Researcher: A leucine sits exposed on a helix of our target, an NlpC/P60 domain-containing protein from Comamonadaceae, and a nanobody is designed to cover it.

The target is: MKPIDFPTPNPRGWAGLASALGLALLLQGCGTTKPPTSQARPVAQRSEQAVERGRDVALYAMSLLDQGYRWGGRGPATGFDCSGLVVHVFREAAGLDLNGNAAALSRQSRPVQAGALQAGDLLFFNTLGQPNSHVGVYVGQGKFVHAANERSGVRMDRLSDRYYAARFEGAKTMLD

The starting nanobody is: EVQLVESGGGLVQAGGSLRLSCVASGIDVELSQMAWYRQPPGNERDWVATIGKRKTFYADSVKGRFTVSRDNAKNTLYLQMNSLEPEDTATYYCWDLDNQIWGQGTLVTVSS

Modelled complex:
């Protein structure tokens, strides 16, 4: 994102003209530096409740290890796909009704600041040649749970694994 | 090392009850996150219930019929199974989530 992209042109008249005011004024003192309003700030700290809900999410996600994978699957009885696992886990463990595929979940969540990753955060990957085409649930200690594919189903992998590290696009949260 | 030993399985009539035990060593059951799974004959292993420090989760198929509990003095996890159905026939496994260690399983057969 370009940090100085202001789409509305300022009438520069404020400038020199307010001259006598050194004004640059008036207008220039306005607004201290601030980040773009349309972009979410990365989450750095979490409330105690968000930390506890994240732990519940991670615990439940780990309970579903070795469950079957099914394209479009949304539950234990039918099998999961990657976003279906996340939707199910967040509904059952956190009481949040999410919907959509991995890309939609990415748009519904807030970025997590580097170093602030915690259990229950979502990890997004490009495994299908499209941004945010795969999603998993971070469970701590560099590990995440996801519905990987039809052969392995729901499994736990390490973020430091070369395959996932090369495709990692960011961590986001639903729980702050 | 962590070891989990299940017991209490057997033959029971439909509608009956059975309590499974999972005796743990190498971990403290009170402080552990643990689960029960089952594997029906010829089928994949299914999740049954998970007990954490704050919450306990149950599979929909067992909610209201099965209860997980701990006996800290005996370092044992229990699965109380009530209103058993033939579909509950399976080998039941105890699992320690943190160390990813399985027990050897105990067979439950529910006859109609």

Numbering runs sequentially along each chain. How do they meet?

Modeller: All structures and binding outcomes here are in silico predictions, not measurements. That leucine, the target's Leu59, is surrounded by the binder's Gln33, Thr50, Phe57 and Leu97. The binder's Arg54 and Lys55 form salt bridges with target Asp56, while its framework residues Tyr37 and Trp47 meet target Ser63.

Researcher: What happens with methionine in place of the binder's Thr50, in CDR2, and tryptophan in place of Leu97, in CDR3?

Modeller: Predicted affinity is far lower, with no reliable pose. Thr50 touches target Leu59 and hydrogen-bonds to Ser63, and Leu97 rests on target Leu59 and Met62. Methionine lacks the hydroxyl, and both replacements may crowd the helix.

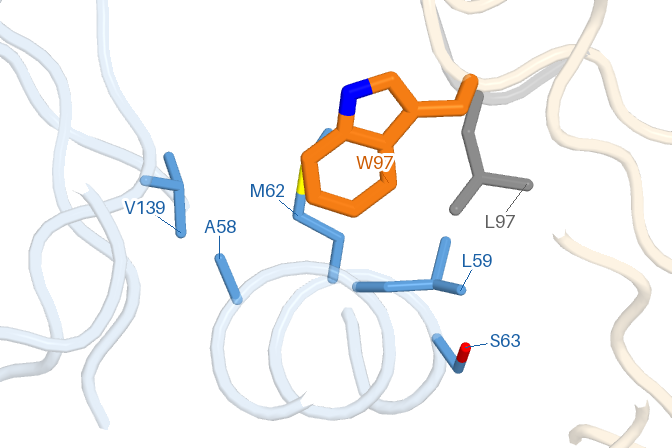
Tryptophan in place of Leu97 (old side chain gray, new orange), overlaid on the earlier pose near target Leu59 and Met62 (blue). These views use one predicted model apiece and draw its polar contacts as dashes; the text counts only contacts that most of the models share.

Researcher: And glutamate in place of Lys53, in CDR2, with arginine in place of Gln100, in CDR3?

Modeller: Predicted binding is improved, making this the best design so far. Neither residue at 53 holds a lasting contact. Gln100 grazes target Lys143 and Met156, Arg100 grazes Leu65 and Met156, and the binder's Trp47 loses target Leu64. These contacts don't explain the gain.

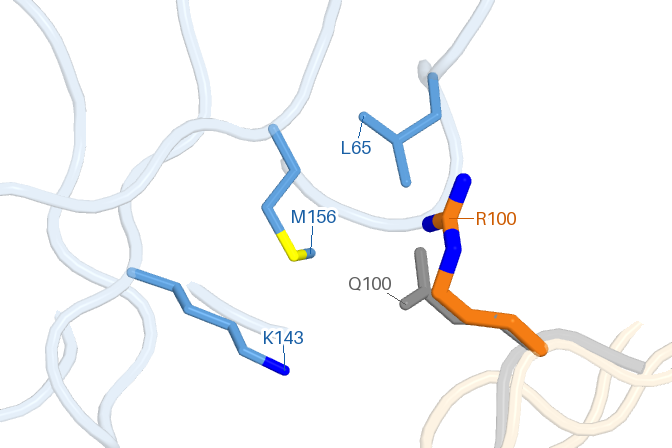
Arginine in place of Gln100, with target Leu65, Lys143 and Met156.

Researcher: On that design, what about isoleucine in place of Thr50 and tyrosine in place of Arg54, both in CDR2?

Modeller: The mutant underperforms badly in silico and finds no dependable pose. Isoleucine cannot make Thr50's hydrogen bond, and neutral tyrosine cannot make Arg54's salt bridges to target Glu52 and Asp56. Either loss could be responsible.

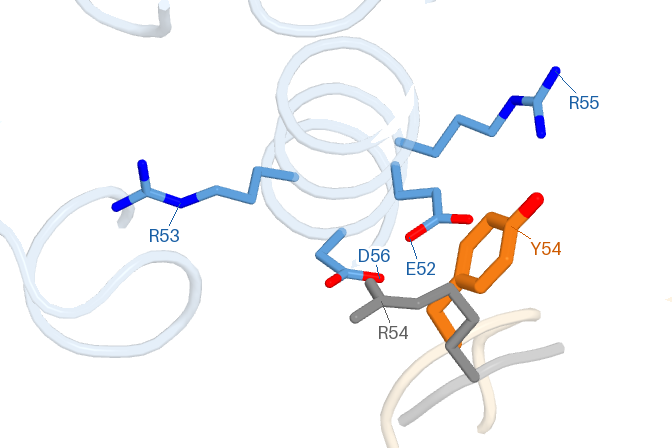
Tyrosine in place of Arg54, overlaid on the earlier pose near target Glu52 and Asp56.

Researcher: Alanine in place of the binder's Gly52, in CDR2, and proline in place of Leu97?

Modeller: Predicted binding is sharply reduced, and the docking becomes uncertain. Gly52 only brushes target Leu59, while Leu97 lies against Met62. Proline could shorten that reach and distort CDR3, though alanine may contribute too.

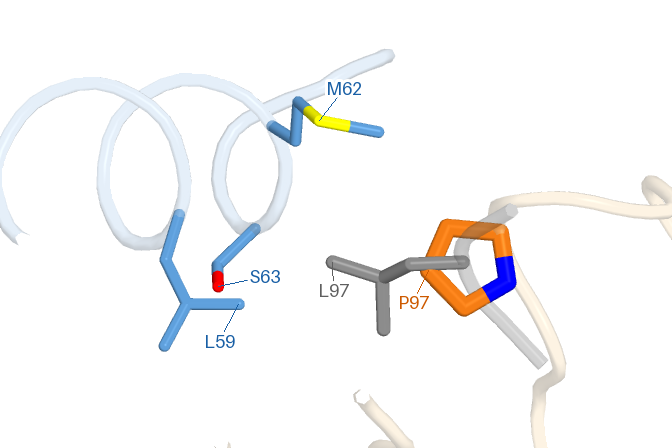
Proline in place of Leu97, overlaid on the earlier pose near target Leu59 and Met62.

Researcher: Glycine in place of Arg54, with tyrosine in place of Phe57, also in CDR2?

Modeller: Predicted affinity is much lower, without a trustworthy pose. Glycine gives up both salt bridges. Phe57 nestles against target Leu59, Tyr60 and Ala93, a largely nonpolar patch that may not welcome a hydroxyl.

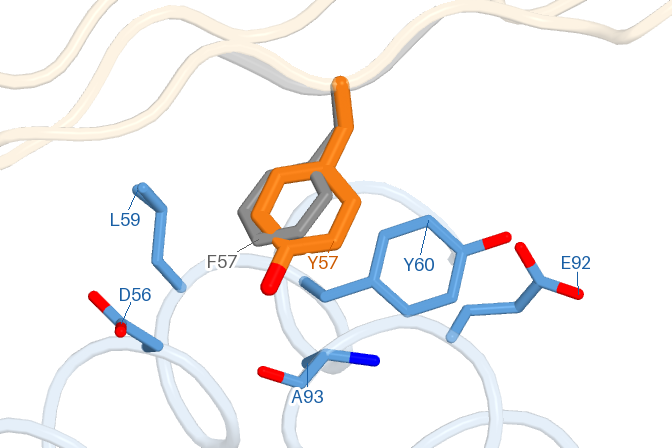
Tyrosine in place of Phe57, overlaid on the earlier pose near target Leu59, Tyr60 and Ala93.

Researcher: Serine in place of Thr50 and asparagine in place of Phe57?

Modeller: This pair falls far behind in silico, with no settled pose. Serine keeps a hydroxyl but drops threonine's methyl, and asparagine replaces a broad ring with a small polar amide. Both probably leave target Leu59 less covered.

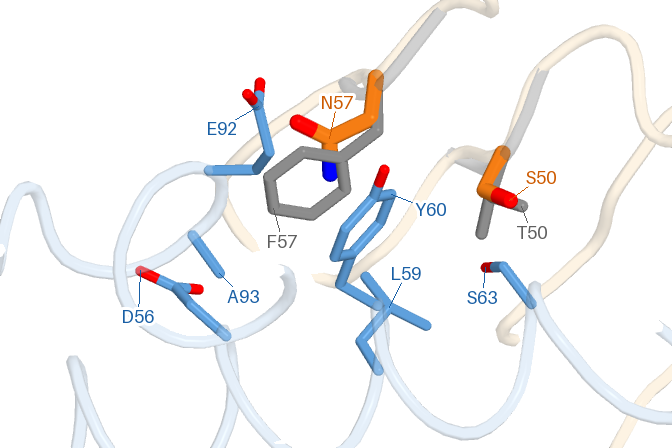
Serine in place of Thr50 and asparagine in place of Phe57, overlaid on the earlier pose near target Leu59, Tyr60 and Ser63.

Researcher: Glutamate in place of Arg54 and aspartate in place of Arg100?

Modeller: Predicted binding is greatly reduced, and no convincing complex emerges. Arg100 only skims target Leu65 and Met156, but Arg54 pairs with Glu52 and Asp56, which would likely repel a glutamate.

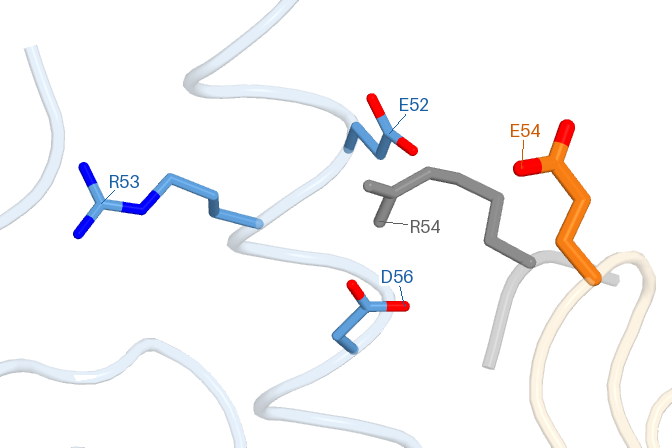
Glutamate in place of Arg54, with target Glu52 and Asp56.

Researcher: Arginine in place of Lys55, in CDR2, on its own?

Modeller: It outperforms the best design so far in silico and takes over. Like lysine, arginine lies against target Asp56, forms a salt bridge with it and hydrogen-bonds to the backbone of Ala93. The partners are unchanged, but its broader charged group may engage them more easily.

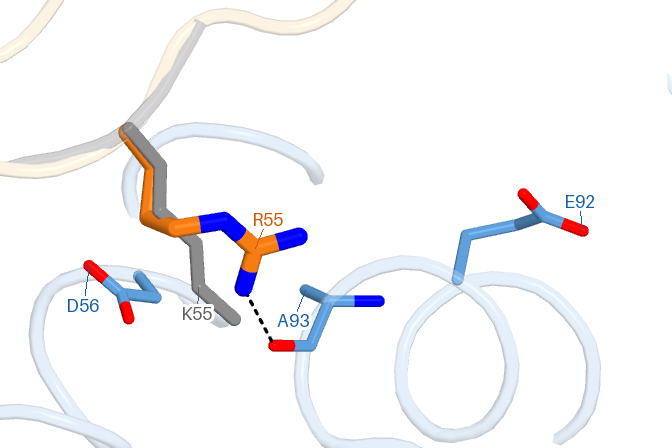
Arginine in place of Lys55, with target Asp56, Glu92 and Ala93.

Researcher: Then proline in place of the binder's new Arg55, and tyrosine in place of Arg100?

Modeller: Predicted affinity is far lower, and the pose is unresolved. Proline can make neither the salt bridge to target Asp56 nor the side-chain bond to Ala93, and may bend CDR2. Arg100 has only glancing contacts to lose.

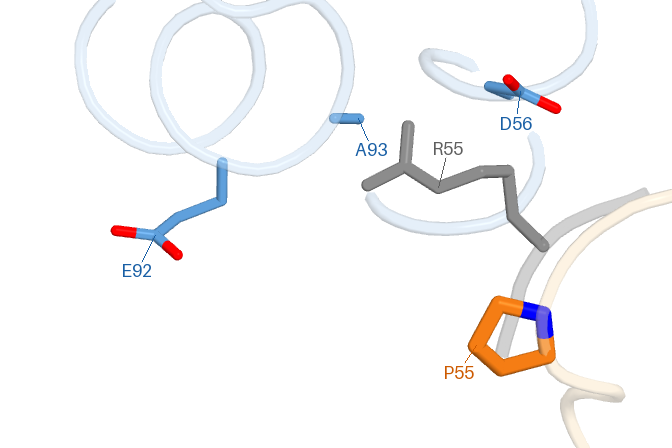
Proline in place of Arg55, with target Asp56, Glu92 and Ala93.

Researcher: Tyrosine in place of Gly52 and methionine in place of Phe57?

Modeller: The mutant underperforms heavily in silico, lacking a credible pose. Tyrosine adds a large ring where glycine just reaches target Leu59. Flexible methionine may poorly match Phe57's flat contact with target Asp56, Leu59, Tyr60 and Ala93.

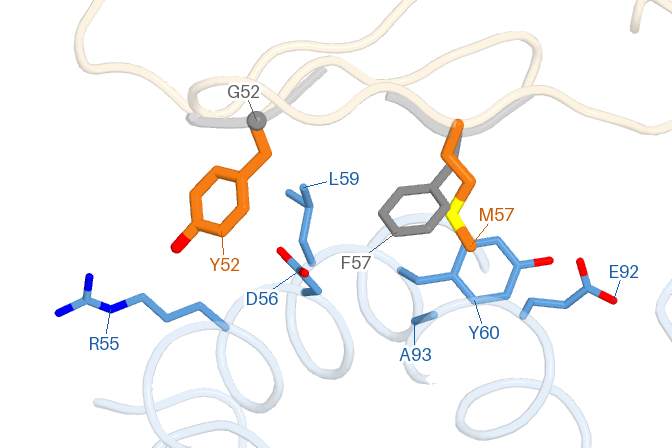
Tyrosine in place of Gly52 and methionine in place of Phe57, overlaid on the earlier pose near target Asp56, Leu59 and Tyr60.

Researcher: In CDR1, asparagine in place of Gln33 and leucine in place of Met34?

Modeller: Predicted affinity is higher, so both substitutions join the best design so far. The shorter Asn33 touches target Leu59 just as glutamine does, and neither residue at 34 has a steady target contact. The contacts at these positions leave the gain unexplained.

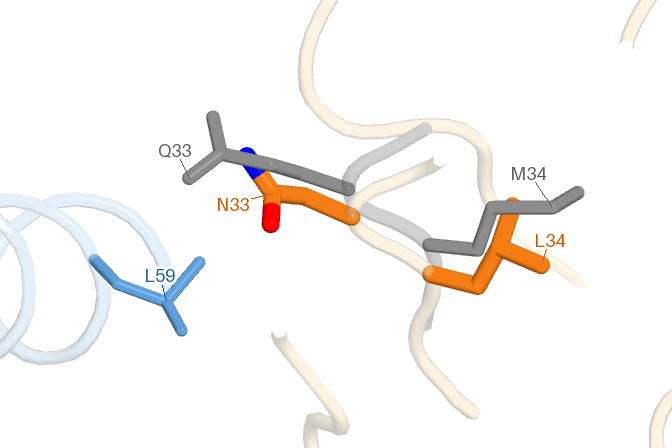
Asparagine in place of Gln33 and leucine in place of Met34, with target Leu59.

Researcher: From there, glutamine in place of Arg55 and tyrosine in place of Arg100?

Modeller: Predicted binding is reduced. In the best design so far, Arg55 also bonds to the backbone of target Glu92, and Arg100 forms a salt bridge with target Asp66. Gln55 hydrogen-bonds to Asp56 and Ala93 but loses its salt bridge and Glu92. Tyr100 trades Asp66 for packing on target Met62 and Met156 and a hydrogen bond to Lys143, while the binder's Phe57 leaves Leu59. The new contacts apparently don't repay those losses.

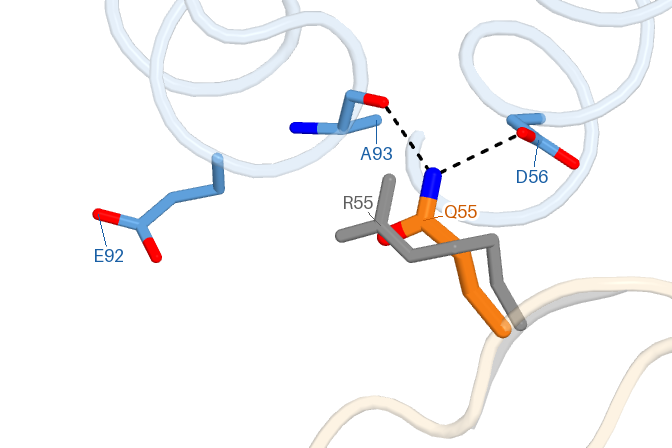
Glutamine in place of Arg55, with target Asp56, Glu92 and Ala93.

Researcher: Glycine in place of Phe57 and histidine in place of Leu97?

Modeller: Predicted affinity drops steeply, with no stable placement. Glycine removes the ring covering target Leu59, Tyr60 and Ala93, and histidine offers Met62 a more polar partner. Both plausibly weaken the nonpolar packing.

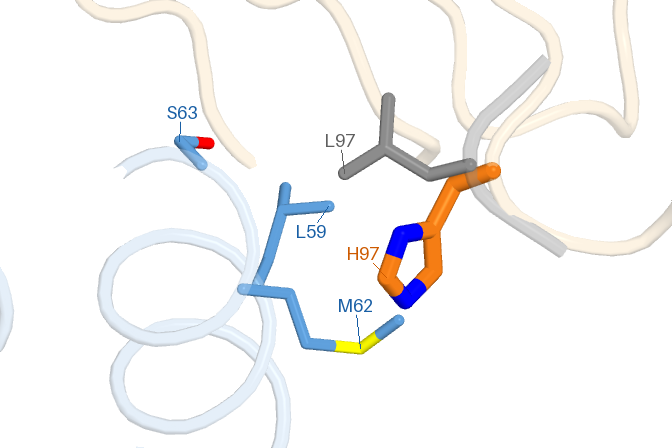
Histidine in place of Leu97, overlaid on the earlier pose near target Leu59 and Met62.

Researcher: Asparagine in place of Arg55 and tyrosine in place of Phe57?

Modeller: Predicted binding is much reduced. Short, neutral Asn55 makes just a hydrogen bond to target Asp56, losing the salt bridge and both backbone bonds. Tyr57 keeps target Tyr60 and Ala93 but not Leu59. The binder's Thr50 and Leu97 gain packing on Ser63, seemingly too little to compensate.

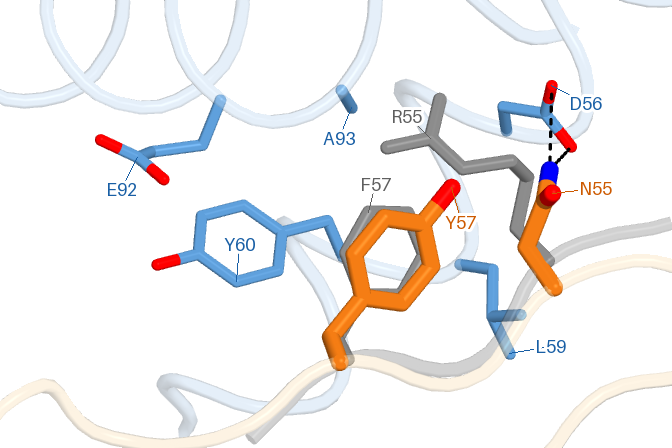
Asparagine in place of Arg55 and tyrosine in place of Phe57, with target Asp56, Tyr60 and Ala93.

Researcher: Leucine in place of Gly52 and isoleucine in place of Phe57?

Modeller: This underperforms in silico. Leu52 reaches target Asp56 and Leu59, while Ile57 keeps Tyr60 and Ala93 but swaps Leu59 for Glu92. The binder's Thr50 shifts from Leu59 toward Tyr60 and Ser63, and its Arg54 stops packing on target Glu52. The interface seems to rearrange into a poorer fit.

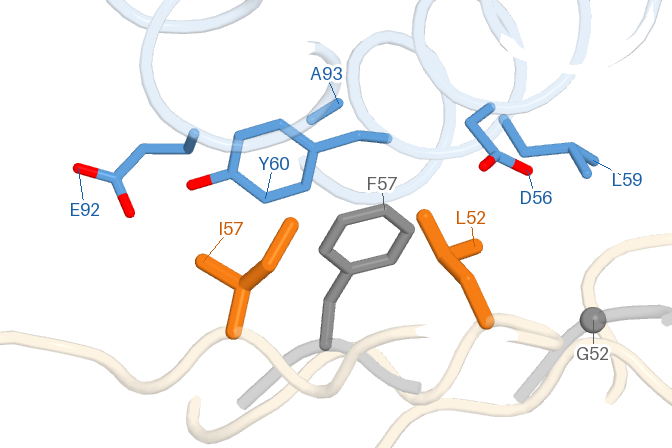
Leucine in place of Gly52 and isoleucine in place of Phe57, with target Asp56, Leu59 and Tyr60.

Researcher: And isoleucine in place of Phe57 with tyrosine in place of Leu97?

Modeller: Predicted affinity is far lower, and no pose is well defined. Ile57 still allows a pose when paired with Leu52, so tyrosine may be too bulky for Leu97's spot against target Met62, though Leu52 could also have been compensating.

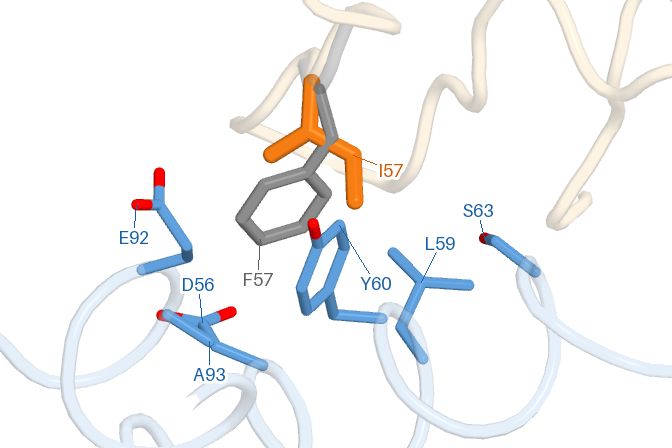
Isoleucine in place of Phe57, overlaid on the earlier pose near target Leu59, Tyr60 and Ala93.

Researcher: Which design comes out best overall?

Modeller: The one carrying Asn33, Leu34, Glu53, Arg55 and Arg100. It far outperforms the start in silico, with a confidently predicted interface.

Its sequence is: EVQLVESGGGLVQAGGSLRLSCVASGIDVELSNLAWYRQPPGNERDWVATIGERRTFYADSVKGRFTVSRDNAKNTLYLQMNSLEPEDTATYYCWDLDNRIWGQGTLVTVSS

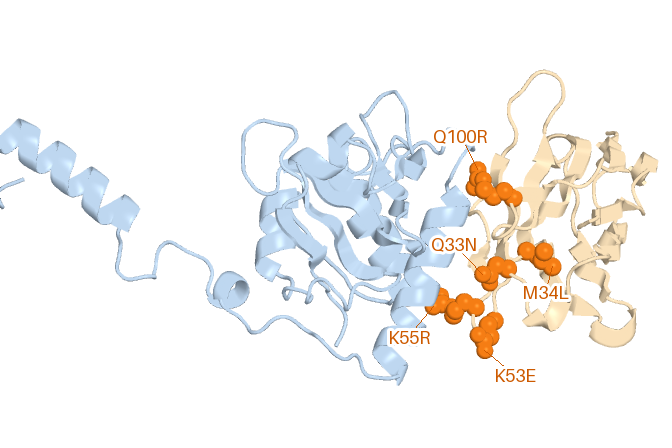
The final complex, target pale blue and binder pale orange, with side chains changed from the start as orange spheres.

Researcher: So what does this target want from a binder?

Modeller: The predictions favor a close-fitting nonpolar center bordered by positive charge. The binder's Phe57 covers target Leu59, Tyr60 and Ala93, and its Leu97 meets Met62. Asn33 and Thr50 also touch Leu59, with Thr50's hydroxyl bonding to Ser63. Arginines at binder positions 54, 55 and 100 pair with target Glu52, Asp56 and Asp66, and arginine is favored over lysine at 55. In the framework, Tyr37, Arg45 and Trp47 engage target Tyr60, Ser63 and Gln67, and Lys63 pairs with target Glu92.

The predictions argue against removing those arginine charges, enlarging Gly52, or replacing Thr50, Phe57 or Leu97, even with similar side chains. Those substitutions all come in pairs, so the cost of each alone remains uncertain.